A tryptophan, with its broad, flat indole ring, sits on a helix of the bacterial ribonuclease VapC22, in a largely helical site that mixes nonpolar and charged side chains. A ranked series of nanobody (VHH) variants is directed against this site. All structures and effects on binding are computed by a model, and none is measured. Residues are numbered sequentially along each chain, without an antibody numbering scheme.

The target sequence is: MAGSGVILDTHALLWMDRDDPALGAQARTLIEAAWRSGRVAVSAISFWEVAMLAERGRVVLPEPVTQWRHGWLQAGLEEVPVDGGIALLATQLRDSHRDSADRFIIATAMHRHATLVTADRLILDWPGGLSRQAADV

The starting nanobody is: EVQLVESGGGLVQPGGSLTLSCAASGSIASFGMLAWYRQAPGKKRELVAGIIRPNFKLYMDSVKGRFTISRDNAKNSVYLQMNSLRAEDTAVYYCAALRKVRSYAEYYWGQGTLVTVSS

Modelled complex:
């Protein structure tokens, strides 16, 4: 599985966007390697989450969210759509926590056989078959 | 069709400083990654520092705390400030840019500038 892709959860994407020191050295190294081969992606749900956070004043973007998303995609970030297969896989995540967006993100990482970069302890400690990298180490 | 031209290389003593510059023939704002690579004789080209999208910066371990990458979009320029230089930093340094357009990626390289750190 060397050369497998990386999925960022929504907060990891925001940390990357701001060059936030909370994003740890191991996560940065993994992202860097995957970026150079074009294998860093997010679920389309993450842009929905960012839009909601910006609407609620929890995140301040330097531009409207539509332009912000376009800039990331033009830079080389891949967006994985939530198709029916991912949606159904998300319903089968019995031990995941209650957040629907997290289920779509986990399902996307599983569907892509990718490593999920996240700081969410509930996701990191989930007993299911998911490759994970803690975002804060 | 973007051209990258490096400058600022030269001979410097260990512990010294040097600033590398990379001038682009067009706007750098559209590039998803701007980077400096280096290649020492007999070695593979390696990433030294990069900037991904507006501000995400990355550095190889051996240069962290000593080198700083920056960009100036108004001047279409990328810089590498190199401090506390060591003999192992001797290499040809290359400016690089990545632009991904929907279905493929484009990589652009400069021709390189030589940095020699001699004791």
């Amino acid at each position: 599985m060397a050369g497998s892709g990386v999925i960022l959860d929504t907060h990891a994407l925001l940390w990357m966007d701001r060059d936030d020191p909370a994003l740890g050295a191991q996560a940065r190294t993994l992202i860097e390697a995957a970026w150079r081969s074009g294998r860093v992606a997010v679920s389309a749900i993450s842009f929905w989450e960012v839009a909601m956070l910006a609407e609620r004043g929890r995140v301040v973007l330097p531009e409207p969210v539509t332009q912000w998303r376009h800039g990331w995609l033009q830079a080389g970030l891949e967006e994985v759509p939530v198709d029916g297969g991912i949606a159904l896989l998300a319903t089968q995540l019995r031990d995941s926590h209650r957040d629907s967006a997290d289920r779509f993100i986990i399902a996307t990482a599983m569907h892509r056989h990718a490593t999920l970069v996240t700081a969410d302890r509930l996701i990191l400690d989930w007993p299911g078959g998911l490759s994970r990298q803690a975002a804060d180490v | 069709e973007v051209q990258l031209v490096e400058s600022g290389g030269g001979l410097v003593q260990p512990g010294g400083s040097l600033t590398l510059s990379c001038a682009a023939s067009g706007s750098i704002a559209s590039f998803g990654m701007l980077a400096w690579y280096r290649q020492a004789p007999g070695k593979k080209r390696e990433l030294v520092a990069g900037i991904i999208r507006p501000n995400f910066k990355l550095y190889m371990d051996s240069v962290k705390g000593r080198f700083t990458i920056s960009r100036d979009n108004a001047k279409n320029s990328v810089y590498l400030q190199m401090n506390s230089l060591r003999a192992e930093d001797t290499a040809v340094y290359y400016c690089a840019a990545l632009r991904k357009v929907r279905s493929y990626a484009e990589y652009y390289w400069g021709q390189g500038t030589l940095v020699t750190v001699s004791s």

In the starting model, CDR2 supplies much of the interface through I52, R53, F56, K57 and L58. Outside this loop, M33 of CDR1 rests on the target's tryptophan, W35, and framework residue L47 lies against target E32 and R36. CDR3 reaches the target through K100 and Y107.

The first design carries I52V, which shortens a CDR2 side chain lying against target M16 and W35. The mutation is predicted to leave the stability of the complex about unchanged, and the starting nanobody remains the best design so far. Valine keeps target W35 and exchanges M16 for W72, while binder M33 loses target W35 and binder F56 loses target D19 and R28. A smaller aliphatic group apparently still finds enough nonpolar surface here.

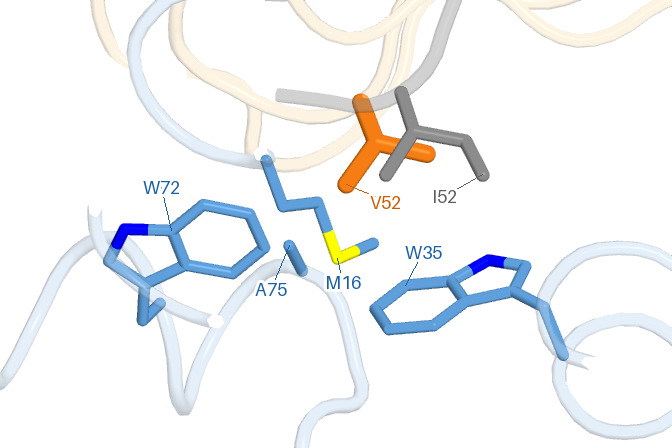
I52V is shown with the old side chain in gray, the new one in orange, and target M16, W35, W72 and A75 in blue. Throughout, dashed lines are the polar contacts of just the one model drawn; the text counts only contacts that most of the models share.

F56I replaces the CDR2 phenyl ring that nestles among target M16, D19, L23 and R28. It is predicted to destabilize the complex severely. The variant cannot be placed reliably on the target, so its contacts are unknown, but a short, branched side chain probably cannot span the surface that the ring covers.

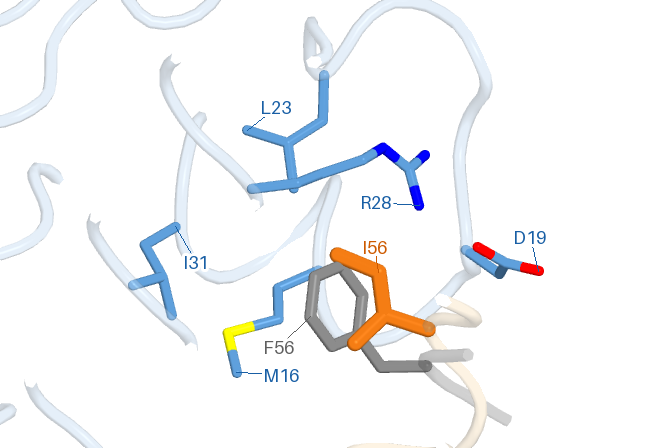
F56I is shown among target M16, D19, L23, R28 and I31.

F56N puts a small polar amide in place of the same ring. This is predicted to destabilize the complex, again without a dependable binding geometry. Lost nonpolar packing is a likely cause, although the heavier penalty for isoleucine suggests that hydrophobicity alone is not enough.

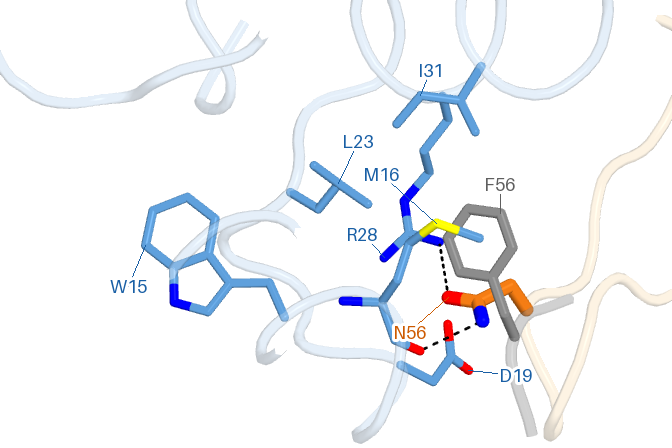
F56N is shown with nearby target residues, including M16, D19, L23 and R28.

I52L/R53G/Y107F alters the isoleucine on target M16 and W35, an arginine that forms a salt bridge with target E63 and lies along G71 and A75, and a tyrosine that hydrogen-bonds to the backbone of target R36. Predicted stability stays about the same, and the mutations are not kept. The nanobody shifts, with L52 retaining both of the isoleucine's partners, G53 only grazing the surface, and F107 resting on target R36. Binder G32 and K100 gain hydrogen bonds to target W35 and G76, respectively, while binder M33 loses target W35 and binder F56 loses target D19. These gains and losses may roughly cancel.

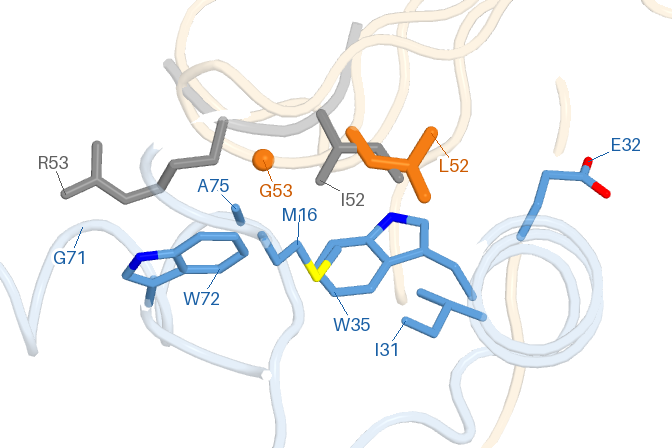
I52L and R53G are shown near target M16, E32, W35, G71, W72 and A75.

K57N changes a CDR2 residue whose backbone hydrogen-bonds to target D19 and R28. The predicted effect is neutral, so lysine stays. Asparagine makes no persistent contact with the target, which suggests that neither those bonds nor the lysine's charge is decisive.

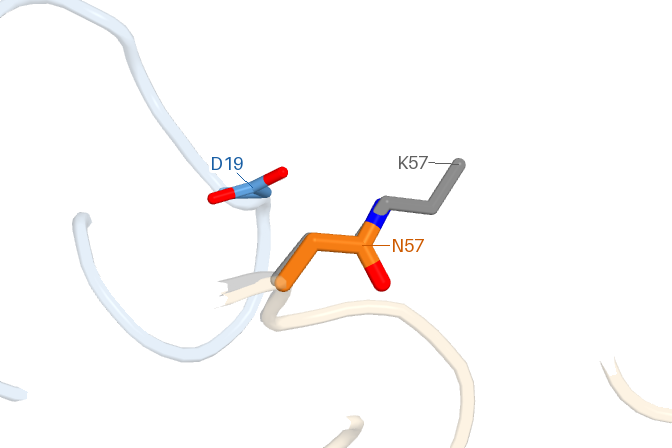
K57N is shown beside target D19.

R53M removes the charge that pairs with target E63 but keeps a long side chain where arginine meets target G71 and A75. It is predicted neither to stabilize nor to destabilize the complex appreciably, and is set aside. Methionine touches only target A75, and binder F56 loses target D19. As with the glycine variant, the salt bridge seems dispensable, perhaps because an ion pair near solvent barely repays the cost of shedding water.

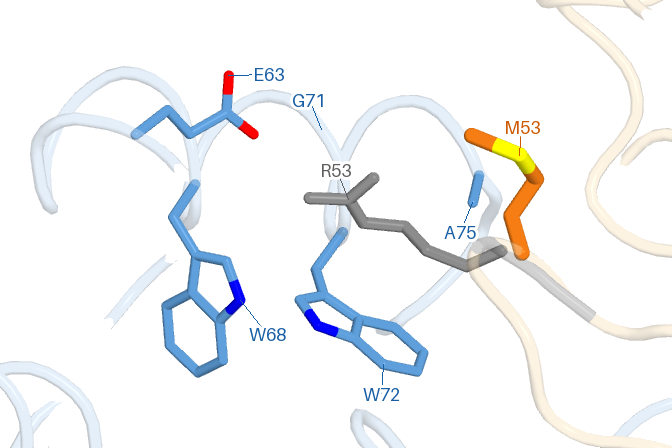
R53M is shown with target E63, W68, G71, W72 and A75.

R53S/N55H/F56D replaces that same arginine, an asparagine that brushes target D17 and D19, and the ring seated on target M16, D19, L23 and R28. Together they are predicted to destabilize the complex greatly, and no credible arrangement emerges. The effects cannot be separated, but aspartate at binder position 56 would both forfeit the ring's packing and bring a negative charge near target D19.

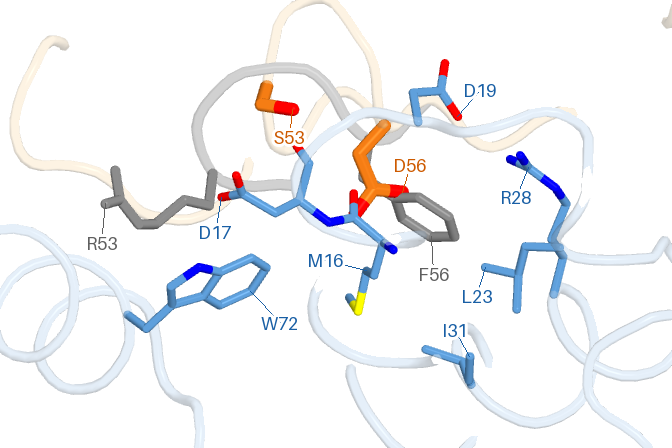
F56D and R53S are overlaid on the earlier design's pose, near target M16, D17, D19, L23, R28 and W72.

In CDR1, G32W puts the largest side chain on a glycine that lightly touches target W35 and A75. Strong destabilization is predicted, with the nanobody's position left uncertain. Glycine probably allows the loop a close approach to the target that an indole would obstruct.

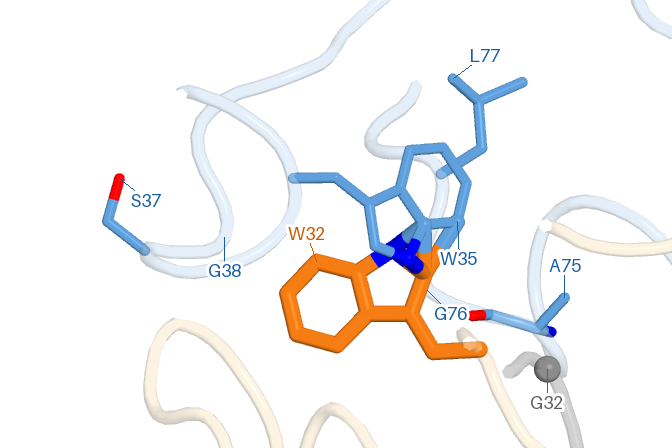
G32W is shown with target W35, S37, G38, A75, G76 and L77.

F56W enlarges the ring that contacts target M16, D19, L23 and R28 while keeping it aromatic. The mutation is predicted to destabilize the complex. Tryptophan retains target M16 but trades the other partners for I31 and E32, and binder I52 loses its own contact with target M16. The larger ring appears to sit differently and disturb its neighbor, so phenylalanine's particular shape may be what suits this spot.

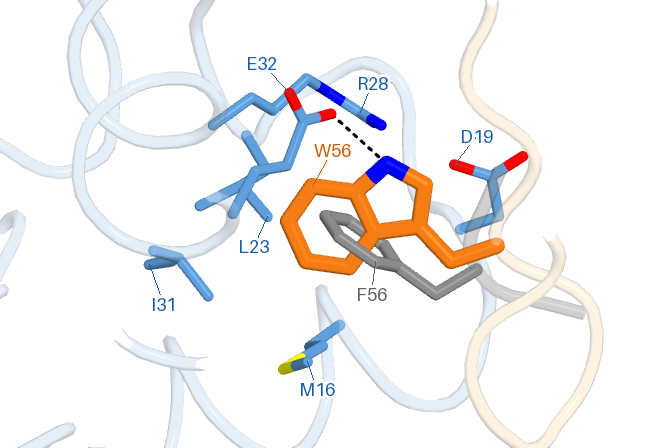
F56W is shown among target M16, D19, L23, R28, I31 and E32.

F56W/K57H/L58K combines that substitution with changes to the lysine bonded through its backbone to target D19 and R28 and the leucine resting on target E32. This design is also predicted to destabilize the complex. Its geometry is too uncertain to assign contacts, though the tryptophan, unfavorable alone, could account for the result.

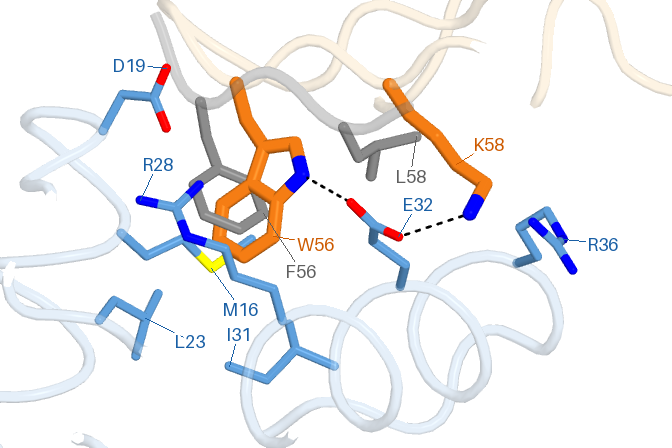
F56W and L58K are shown with target M16, D19, L23, R28, E32 and R36.

I52F introduces an aromatic ring where isoleucine meets target M16 and W35. The complex is predicted to be greatly destabilized, and no trustworthy placement is found. Since valine and leucine are tolerated, the rigid ring is probably too bulky for the available space.

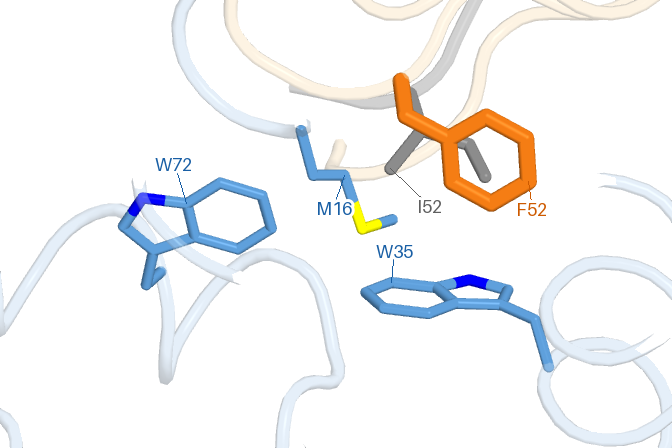
I52F is shown beside target M16, W35 and W72.

I52S instead offers target M16 and W35 a small hydroxyl-bearing side chain. It too is predicted to destabilize the complex severely, leaving the binding mode unresolved. Serine presumably covers too little of this nonpolar patch, so binder position 52 seems constrained in both size and polarity.

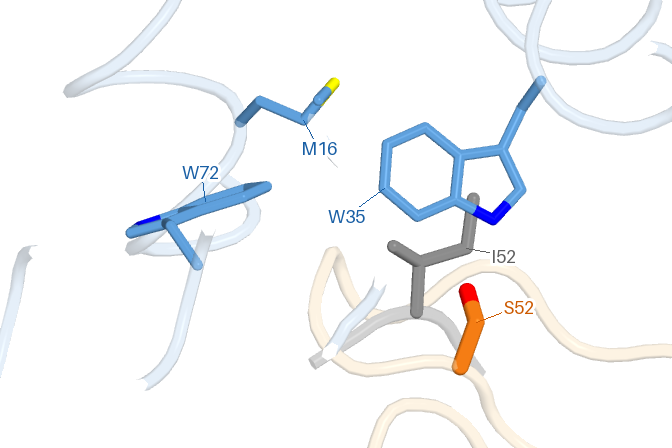
I52S is shown beside target M16, W35 and W72.

In CDR3, K100V exchanges a flexible, charged lysine lying on target G76 for a compact hydrophobic residue. It is predicted to stabilize the complex substantially, and this variant becomes the best design so far. Valine keeps target G76 and adds W35. Elsewhere, the backbone of binder G32 hydrogen-bonds to target W35, and binder L98 and R102 settle against target R36 and E78, respectively. Valine plausibly complements the indole, and its branching may also steady the loop so that neighboring residues can engage.

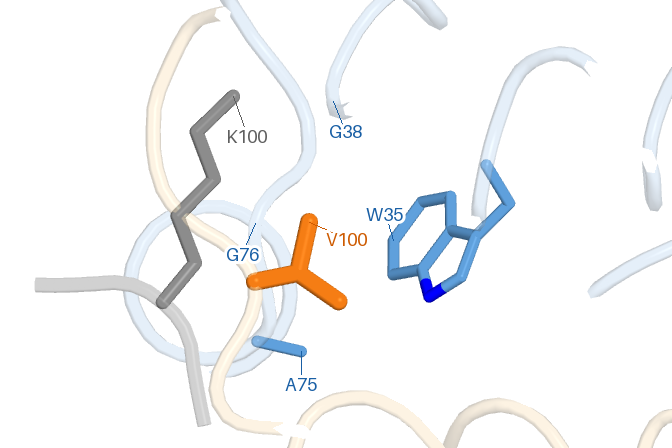
K100V is shown with the old binder overlaid on the new pose, near target W35, G38, A75 and G76.

With K100V retained, M33W/I52W/A105E changes the methionine now lying on target W35 and R36, the isoleucine on target M16 and W35, and a CDR3 alanine that skims target R36. The combination is predicted to destabilize the complex sharply and yields no interpretable interface. Two added indoles probably crowd target W35, in keeping with I52F, although no single mutation can be blamed.

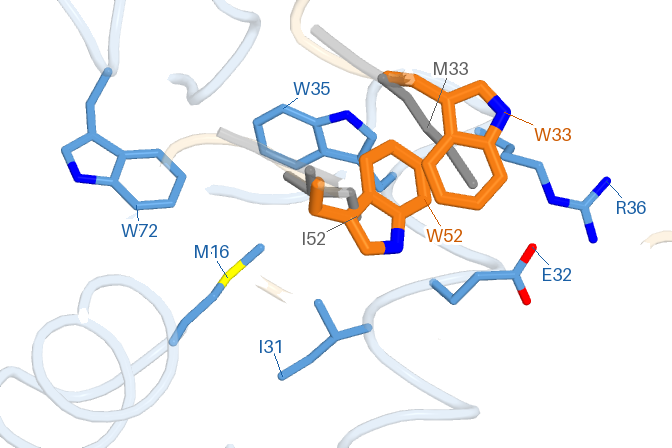
I52W and M33W are overlaid on the earlier design's pose, near target M16, E32, W35, R36 and W72.

L34V/L58F/V101L, also built on the K100V design, alters a CDR1 leucine with no lasting target contact, the CDR2 leucine on target E32, and a CDR3 valine in glancing contact with target G38. The set is predicted to stabilize the complex, and all three mutations are carried forward. Each new residue has the same contacts, or lack of them, as its predecessor, while binder L47 regains its starting contact with target R36. Phenylalanine may cover the aliphatic part of target E32 more fully, but the contacts do not reveal which mutation is responsible.

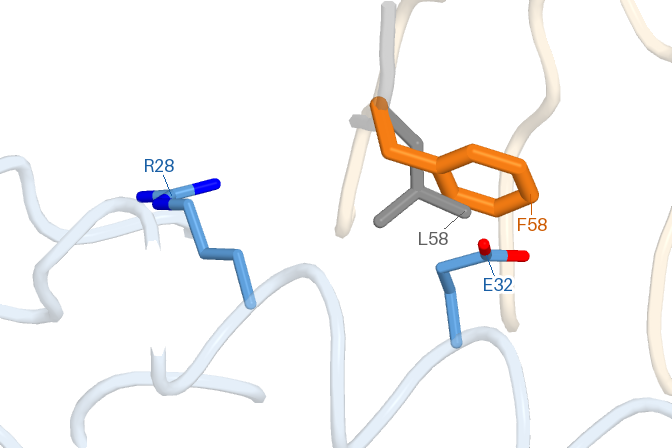
L58F is shown beside target R28 and E32.

On this background, P54K replaces a CDR2 proline that sits against target D17 and W72. The lysine is predicted to stabilize the complex further and is kept. It forms a salt bridge with target E63 in place of the proline's contacts, while binder I52 gains target E32 and binder N55 hydrogen-bonds to the backbone of target D17. The added charge suits this acidic region. However, binder R53's bridge to the same glutamate appears dispensable, so freeing the backbone from proline's constraint may matter as much.

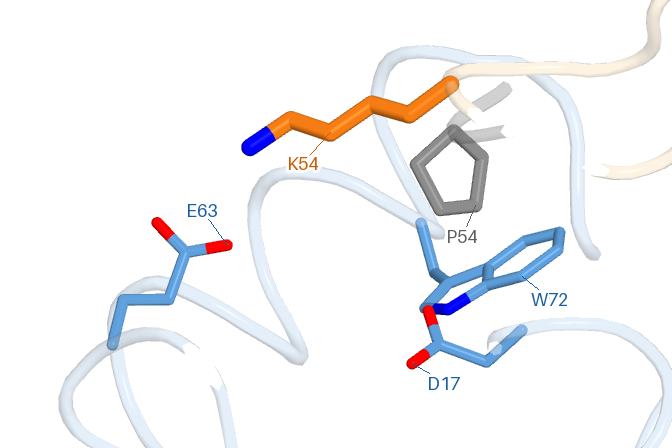
P54K is shown with target D17, E63 and W72.

The best design overall carries L34V/P54K/L58F/K100V/V101L. Its interface is modelled with confidence, and its complex is predicted to be far more stable than that of the starting nanobody.

Its sequence is: EVQLVESGGGLVQPGGSLTLSCAASGSIASFGMVAWYRQAPGKKRELVAGIIRKNFKFYMDSVKGRFTISRDNAKNSVYLQMNSLRAEDTAVYYCAALRVLRSYAEYYWGQGTLVTVSS

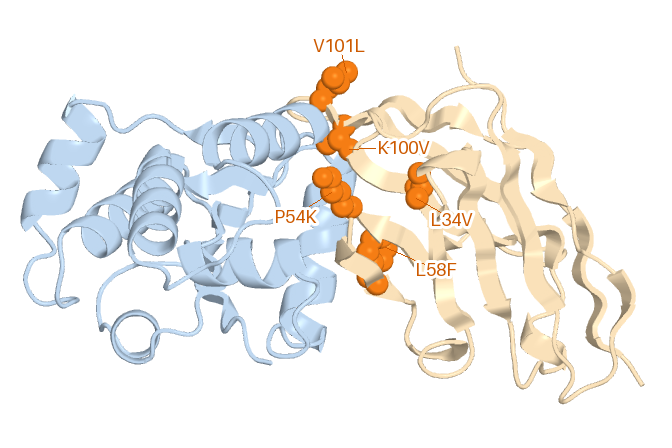
The whole final complex is shown with the target in pale blue, the binder in pale orange, and the side chains that differ from the start as orange spheres.

The predictions favor a binder that surrounds target W35 with modestly sized nonpolar side chains: valine at position 100, a medium aliphatic residue at 52, and the retained methionine at 33, with glycine at 32 leaving room for a backbone hydrogen bond. At binder position 56 they favor phenylalanine over every alternative tried, seated in the final model on target M16, L23, R28 and I31. Around this core, lysine is preferred to proline at 54, facing target E63, and phenylalanine at 58 is supported only as part of a set. CDR3 extends the modelled interface, with R102 pairing with target E78 despite the like charge of nearby target R112, and S103 and Y104 forming backbone hydrogen bonds with target G38 and S37. Binder positions 53 and 57 appear more forgiving. The changes to avoid, by these predictions, are a bulky residue at 32, an aromatic or small polar residue at 52, and the loss or enlargement of the phenyl ring at 56.